The target is a protein from Bacillota that contains a cyanophage baseplate Pam3 plug gp18 domain, and the binder is an 86-residue minibinder.

Target sequence: MKNEYIPIDKELCPYEFSIQIGVELFRIEVLYNDVGDFFSVSLYREEEALVLGEKLVYGVPLFADMYTQAFPAPTIVPLDESGEENTVTYDNLGDSVFLVVDNQ

Starting binder: SRELRLRIRRVRLPDGRERYRVEFDNDLAEIPPGSPAALAAERIRRYQFEIIPRSRFTREELEAKIRRFLAREFGVTNVEFVDESQ

Modelled complex:
């Protein structure tokens, strides 16, 4: 895989992990809904919730409404680089579908 | 000498949850640049250096899940869990 991606440990859900974006440290909470077979994420900076409960949707950039000069971040998109998948599920996240990071 | 070694340090938080911090047990200067271990170390440093589980798994269950993830995602099997010393 040539693109950088954010690894999710789906077996640990629900959980939080730290991630550095640029020089800032964030926390991401990851939840899995086994009734609907979907994941959601929340984004925090220190104690401040920046985004709550955003669903991982194939091909849809995460945190898009937060892109400002005060919050410049890479594009993070759930994608399958092979192009064969079109949804995000428990079975395919981390196997064929990844949270791909594009710093452009 | 080329194998990445990880130490995962557990710290109990005031609210009773446990924090898992990934540390490198290697002298990273001795790992060849561009090697698989060096690339794995860079990815681990950026994305998974601190985890707070919010589930009710036992410690044994959490350790097994974390080991499987590290092996699958980063190819790292030399992992030691330690408690924060008093």
């Amino acid at each position: 895989m040539k693109n950088e991606y954010i690894p999710i440990d789906k077996e640990l859900c629900p959980y939080e992990f730290s991630i550095q974006i640029g020089v800032e440290l964030f926390r991401i909470e990851v939840l899995y809904n086994d009734v609907g077979d979907f994941f959601s994420v929340s984004l925090y900076r220190e104690e401040e919730a920046l985004v709550l409960g955003e669903k991982l949707v194939y091909g849809v950039p995460l945190f898009a409404d937060m892109y400002t000069q005060a919050f410049p971040a890479p594009t993070i998109v759930p994608l399958d680089e092979s192009g064969e998948e079109n949804t995000v599920t428990y079975d395919n996240l981390g196997d064929s579908v990844f949270l791909v990071v594009d710093n452009q | 000498s080329r194998e990445l070694r990880l130490r995962i340090r557990r710290v109990r938080l005031p609210d009773g949850r446990e924090r898992y911090r990934v540390e490198f047990d290697n002298d990273l200067a001795e790992i060849p640049p561009g090697s698989p271990a060096a690339l794995a170390a860079e990815r681990i440093r950026r994305y998974q250096f601190e985890i707070i589980p919010r589930s009710r798994f036992t410690r044994e269950e959490l350790e097994a899940k974390i080991r499987r993830f590290l092996a699958r995602e980063f190819g790292v099997t030399n992992v030691e869990f330690v408690d924060e010393s008093q």

The site combines a loop around target Tyr5 and Pro7, a short helix carrying Glu11 and Leu12, and a strand through Glu16 and Ser18. All structures and outcomes here are computational predictions, not measurements, and still need laboratory testing. Each design is built from and compared with the parent, the best sequence so far. Replacements always refer to the binder.

## Design 1

Q48I and F49H, in the loop after helix 1, are expected to reduce affinity sharply. In the parent, Gln48 hydrogen-bonds to the target's Pro7 backbone, and Phe49 rests against target Ser18 and Leu25. Isoleucine cannot make that bond and histidine is more polar, but the variant has no reliable pose to show which matters.

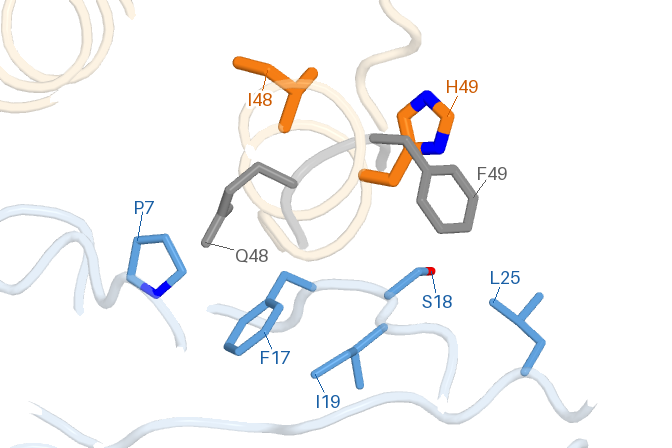
Q48I and F49H overlaid on the parent's pose near target Pro7, Ser18 and Leu25, with old side chains gray, new ones orange and target residues blue. The close-ups each come from a single predicted structure, whose polar contacts are dashed; the text goes by what most predictions agree on, which may be fewer bonds.

## Design 2

With Q48V in that loop and F69Y in helix 2, the modelled interaction gets stronger. Val48 gives up the hydrogen bond to target Pro7 and only grazes the site. Tyr69 keeps an aromatic ring against Pro7 and Asp9, trades Ile8 for Leu12, and adds its own bond to the Pro7 backbone. That bond may contribute, though neither replacement is tested alone. Both carry forward.

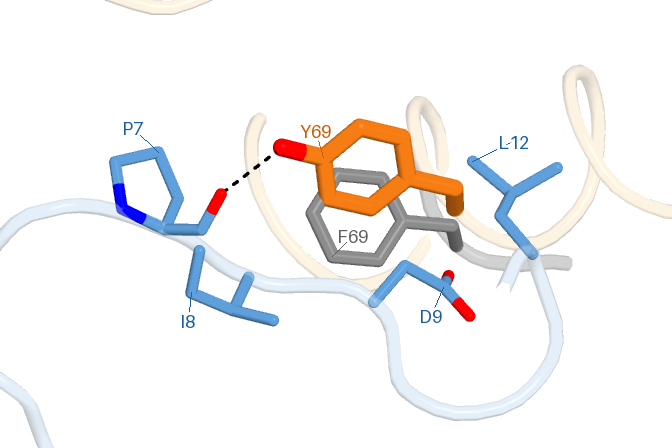
F69Y beside target Pro7, Ile8, Asp9 and Leu12.

## Design 3

R68Y and R72L, both in helix 2, are computed to be highly unfavorable. Arg68 and Arg72 form salt bridges with target Glu11 and Asp9, respectively, and Arg72 also bonds to the Gly94 backbone. Neither new residue holds a lasting contact, suggesting that this acidic patch prefers positive partners.

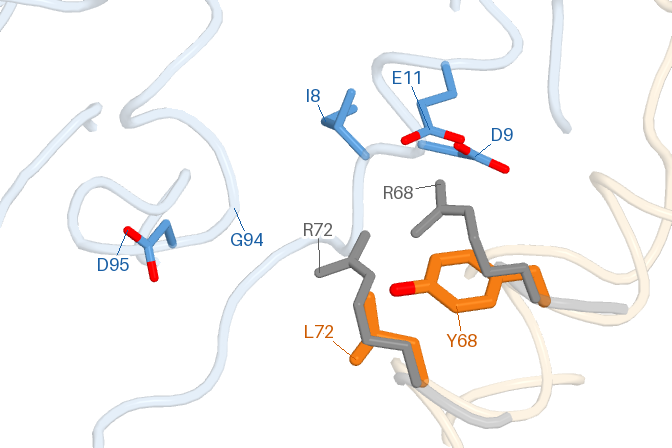
R68Y and R72L near target Asp9, Glu11 and Gly94.

## Design 4

Combining R46H in helix 1 with E73R in helix 2 is expected to hurt badly. Arg46 pairs with target Glu4, while Glu73 hydrogen-bonds to Tyr5 and lies against Pro7. Shortening one side chain and reversing the other's charge could disrupt both contacts, although the variant's placement is uncertain.

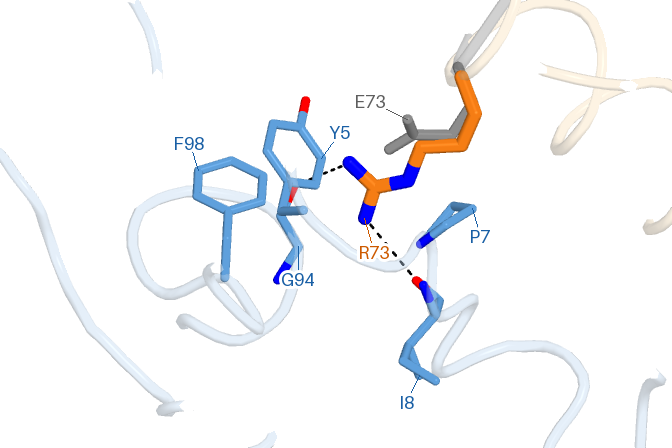
E73R near target Tyr5, Pro7 and Ile8.

## Design 5

F49M in the loop and Y69F in helix 2 leave predicted affinity about the same. Met49 loses the packing against target Ser18 and Leu25. Phe69 lacks the bond to Pro7 but covers Pro7, Ile8 and Asp9. The contacts do not explain why these losses are tolerated, and the parent is kept.

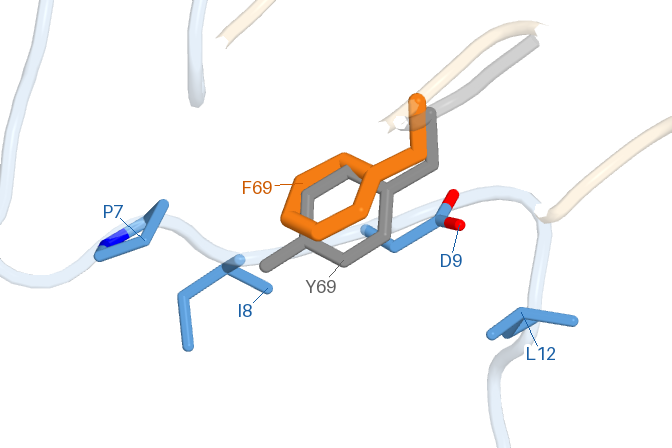
Y69F beside target Pro7, Ile8, Asp9 and Leu12.

## Design 6

R17E in strand 2 and L62I in helix 2 are expected to enhance affinity. Glu17 abandons a salt bridge with target Glu16 and makes no stable contact. Ile62 settles against target Leu12, which Leu62 did not consistently reach. Better hydrophobic packing is plausible, but contacts also shift elsewhere, including new packing of binder Phe49 against target Ile19. This design becomes the parent.

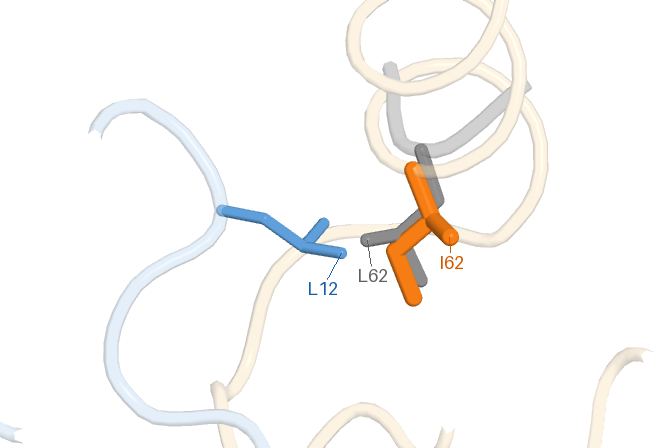
L62I next to target Leu12.

## Design 7

The modelled interaction gets much weaker with E50Q in strand 3 and E73Q in helix 2. Glu50 bonds to target Ser18 through both backbone and side chain, and Glu73 bonds to Tyr5. Neutral glutamine may be a poorer acceptor for these hydroxyls, but no dependable pose emerges to check this.

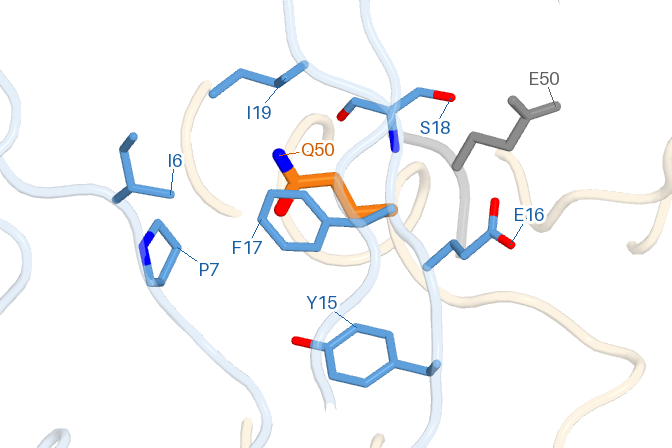
E50Q superimposed on the parent's pose near target Glu16, Phe17 and Ser18.

## Design 8

K65N and I66R, neighbors in helix 2, are computed to be strongly unfavorable. Lys65 lies across target Glu11 and Leu12, while Ile66 only brushes the site. Asn65 keeps the Leu12 contact and hydrogen-bonds to Asp9, with which Arg66 forms a salt bridge. However, the binder shifts and its Arg43 leaves target Tyr5, so the new bonds may come at the cost of overall fit.

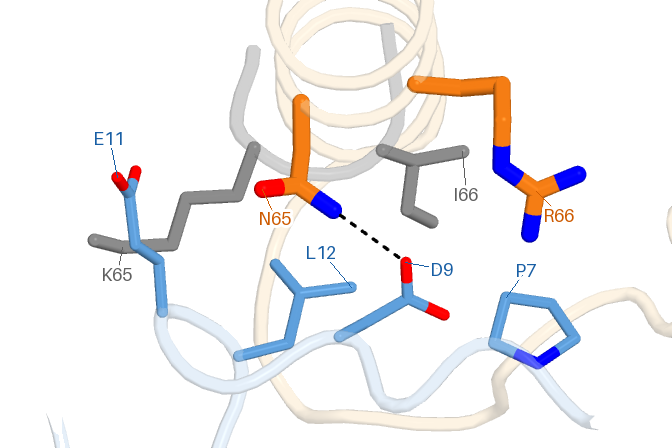
K65N and I66R near target Asp9, Glu11 and Leu12.

## Design 9

Y47N in helix 1 and I62W in helix 2 are expected to reduce affinity greatly. Tyr47 hydrogen-bonds to target Glu4 and packs against Ile6, Pro7 and Ile19, whereas the small Asn47 reaches only Pro7. Trp62 still meets Leu12. Losing the ring's broad coverage is a likely cause, though tryptophan's bulk may contribute.

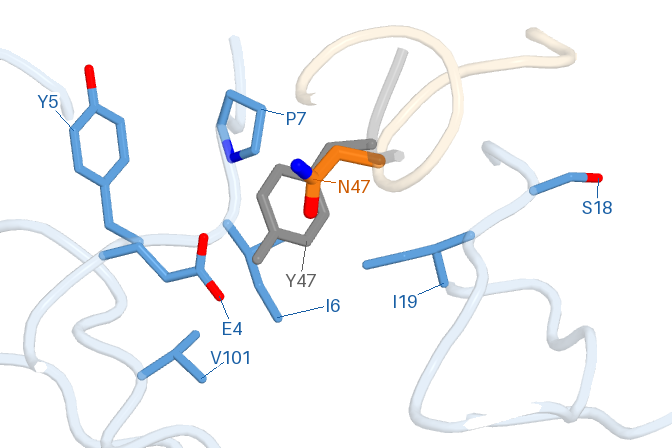
Y47N among target Glu4, Ile6, Pro7 and Ile19.

## Design 10

Pairing S55G, in the loop after strand 3, with Y69F in helix 2 makes the modelled interaction far weaker. Ser55 packs against target Pro14 and shares a backbone hydrogen bond with it. Glycine may loosen this loop while Phe69 forfeits the Pro7 bond, but the variant cannot be placed with confidence.

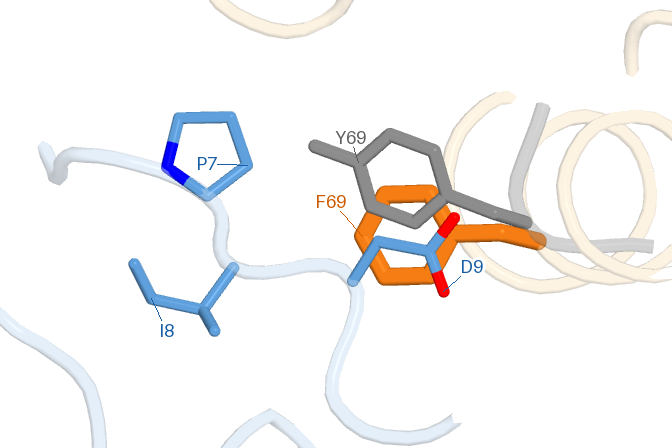
Y69F laid onto the parent's pose near target Pro7, Ile8 and Asp9.

## Design 11

R19D in strand 2 and P53V in strand 3 are expected to hurt considerably. Arg19 sits near the like-charged target Arg27, so aspartate looks attractive, and Pro53 only skims Pro14 and Tyr15. Yet no reliable pose results. These contacts offer little explanation, though proline may help shape the backbone.

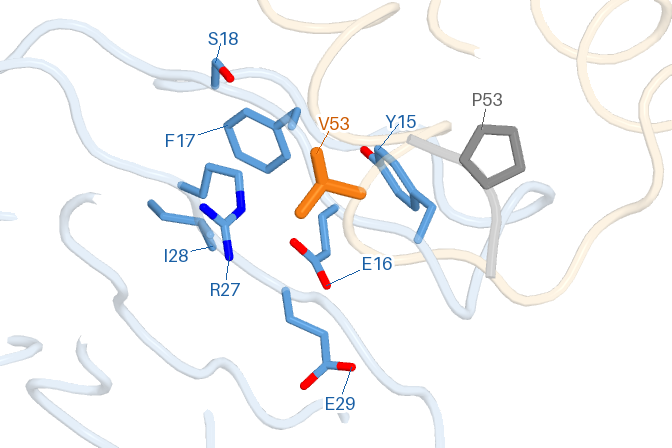
P53V overlaid on the parent's pose near target Tyr15, Glu16 and Arg27.

## Design 12

Predicted affinity falls steeply with I51E in strand 3 and F57L in the following loop. Ile51 lightly touches target Leu12, Tyr15 and Glu16, and Phe57 packs against Leu12. The variant's pose is unresolved, but added charge and a lost ring probably suit this partly hydrophobic surface poorly.

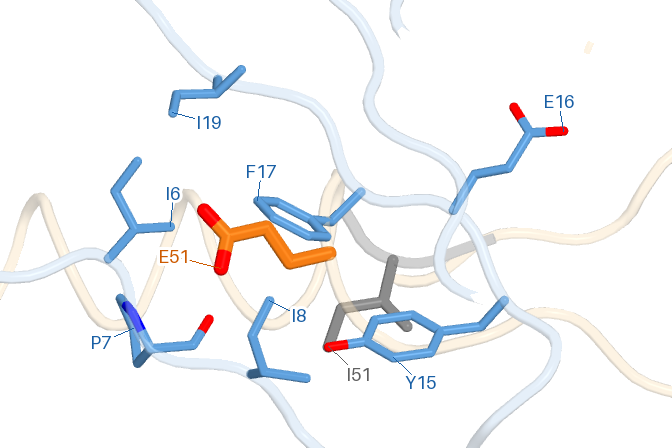
I51E superimposed on the parent's pose near target Tyr15, Glu16 and Phe17.

## Design 13

R19Y in strand 2 and Y69W in helix 2 are computed to be very unfavorable. Tyr19 removes the like charge near target Arg27 but finds no stable partner. Trp69 retains Pro7 packing while losing the hydrogen bond and the contacts with Ile8 and Asp9. Binder Arg54 also leaves target Pro14, so the larger ring may fit poorly, despite new salt bridges from binder Lys65.

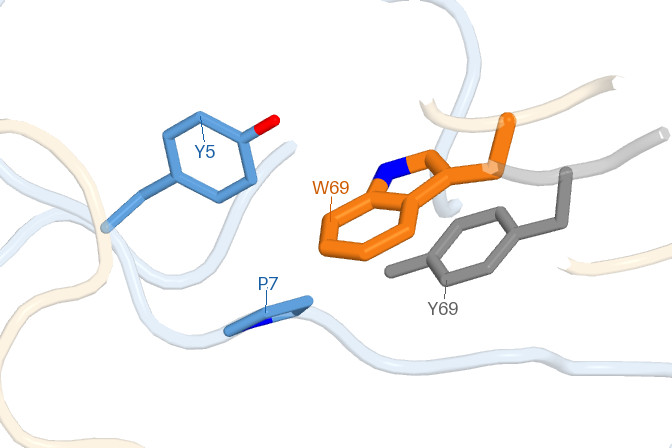
Y69W near target Tyr5 and Pro7, with the parent laid onto the new pose.

## Design 14

With I62L and Y69F in helix 2, the modelled interaction gets markedly weaker. Leu62 only grazes target Leu12, and Phe69 keeps its packing but loses the Pro7 bond. Because Y69F was tolerated in design 5, its effect may depend on the surrounding sequence, or the looser fit at position 62 may dominate.

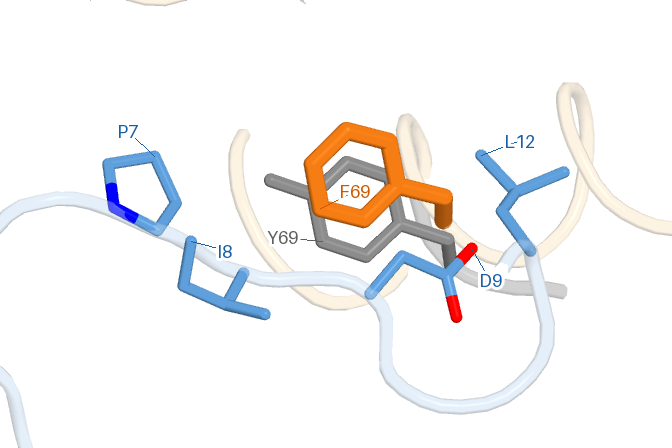
Y69F alongside target Pro7, Ile8, Asp9 and Leu12.

## Design 15

Y47V in helix 1 and F57K in the loop after strand 3 are expected to hurt severely. Valine cannot match Tyr47's reach or its bond to target Glu4, and lysine brings charge where Phe57 meets Leu12. Either could matter, and the variant has no trustworthy pose.

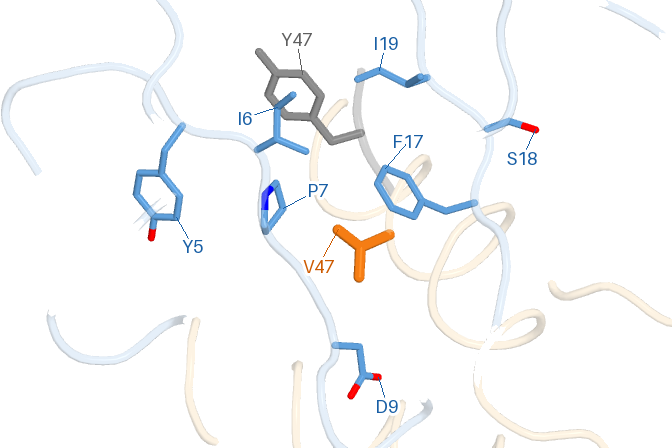
Y47V laid onto the parent's pose near target Ile6, Pro7 and Ile19.

## Design 16

R46Q in helix 1 and R54N in the loop after strand 3 are expected to reduce affinity substantially. Arg46 forms a salt bridge with target Glu4. Arg54 forms another with Glu16 and lies along Pro14 and Tyr15. Shorter, neutral amides cannot supply these charge pairs, which may be why no convincing pose is found.

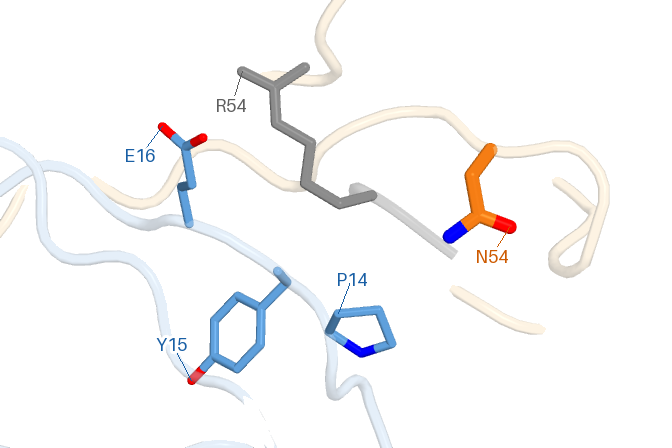
R54N overlaid on the parent's pose near target Pro14, Tyr15 and Glu16.

## What the target wants

Design 6 is the best overall, carrying R17E, Q48V, L62I and F69Y. Its interface is confidently modelled, and its predicted affinity is far better than the starting binder's.

Final binder: SRELRLRIRRVRLPDGEERYRVEFDNDLAEIPPGSPAALAAERIRRYVFEIIPRSRFTREEIEAKIRRYLAREFGVTNVEFVDESQ

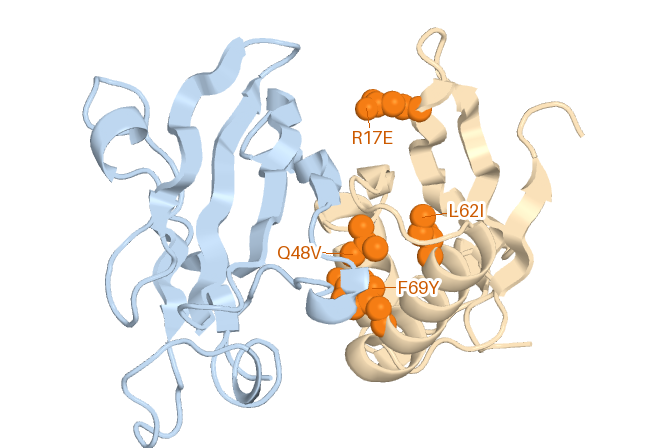
The final complex, with the target pale blue, the binder pale orange and side chains that differ from the start as orange spheres.

Since replacements came in pairs, preferences at single positions remain inferences. The predictions favor aromatic rings around target Pro7, from binder Tyr47, Tyr69 and Phe74, with the tyrosines also hydrogen-bonding. They favor hydrophobic Phe57 and Ile62 against target Leu12, and backbone pairing of binder residues 50, 52, 54 and 55 along the target from Pro14 to Ser18.

Around this core, they favor arginines at binder positions 46, 54 and 68, facing target Glu4, Glu16 and Glu11, respectively, and glutamates at 50 and 73 for Ser18 and Tyr5. They argue against neutralizing these charges, shrinking Tyr47, enlarging Tyr69, or putting charge at positions 51, 57 and 66, even when a new salt bridge forms.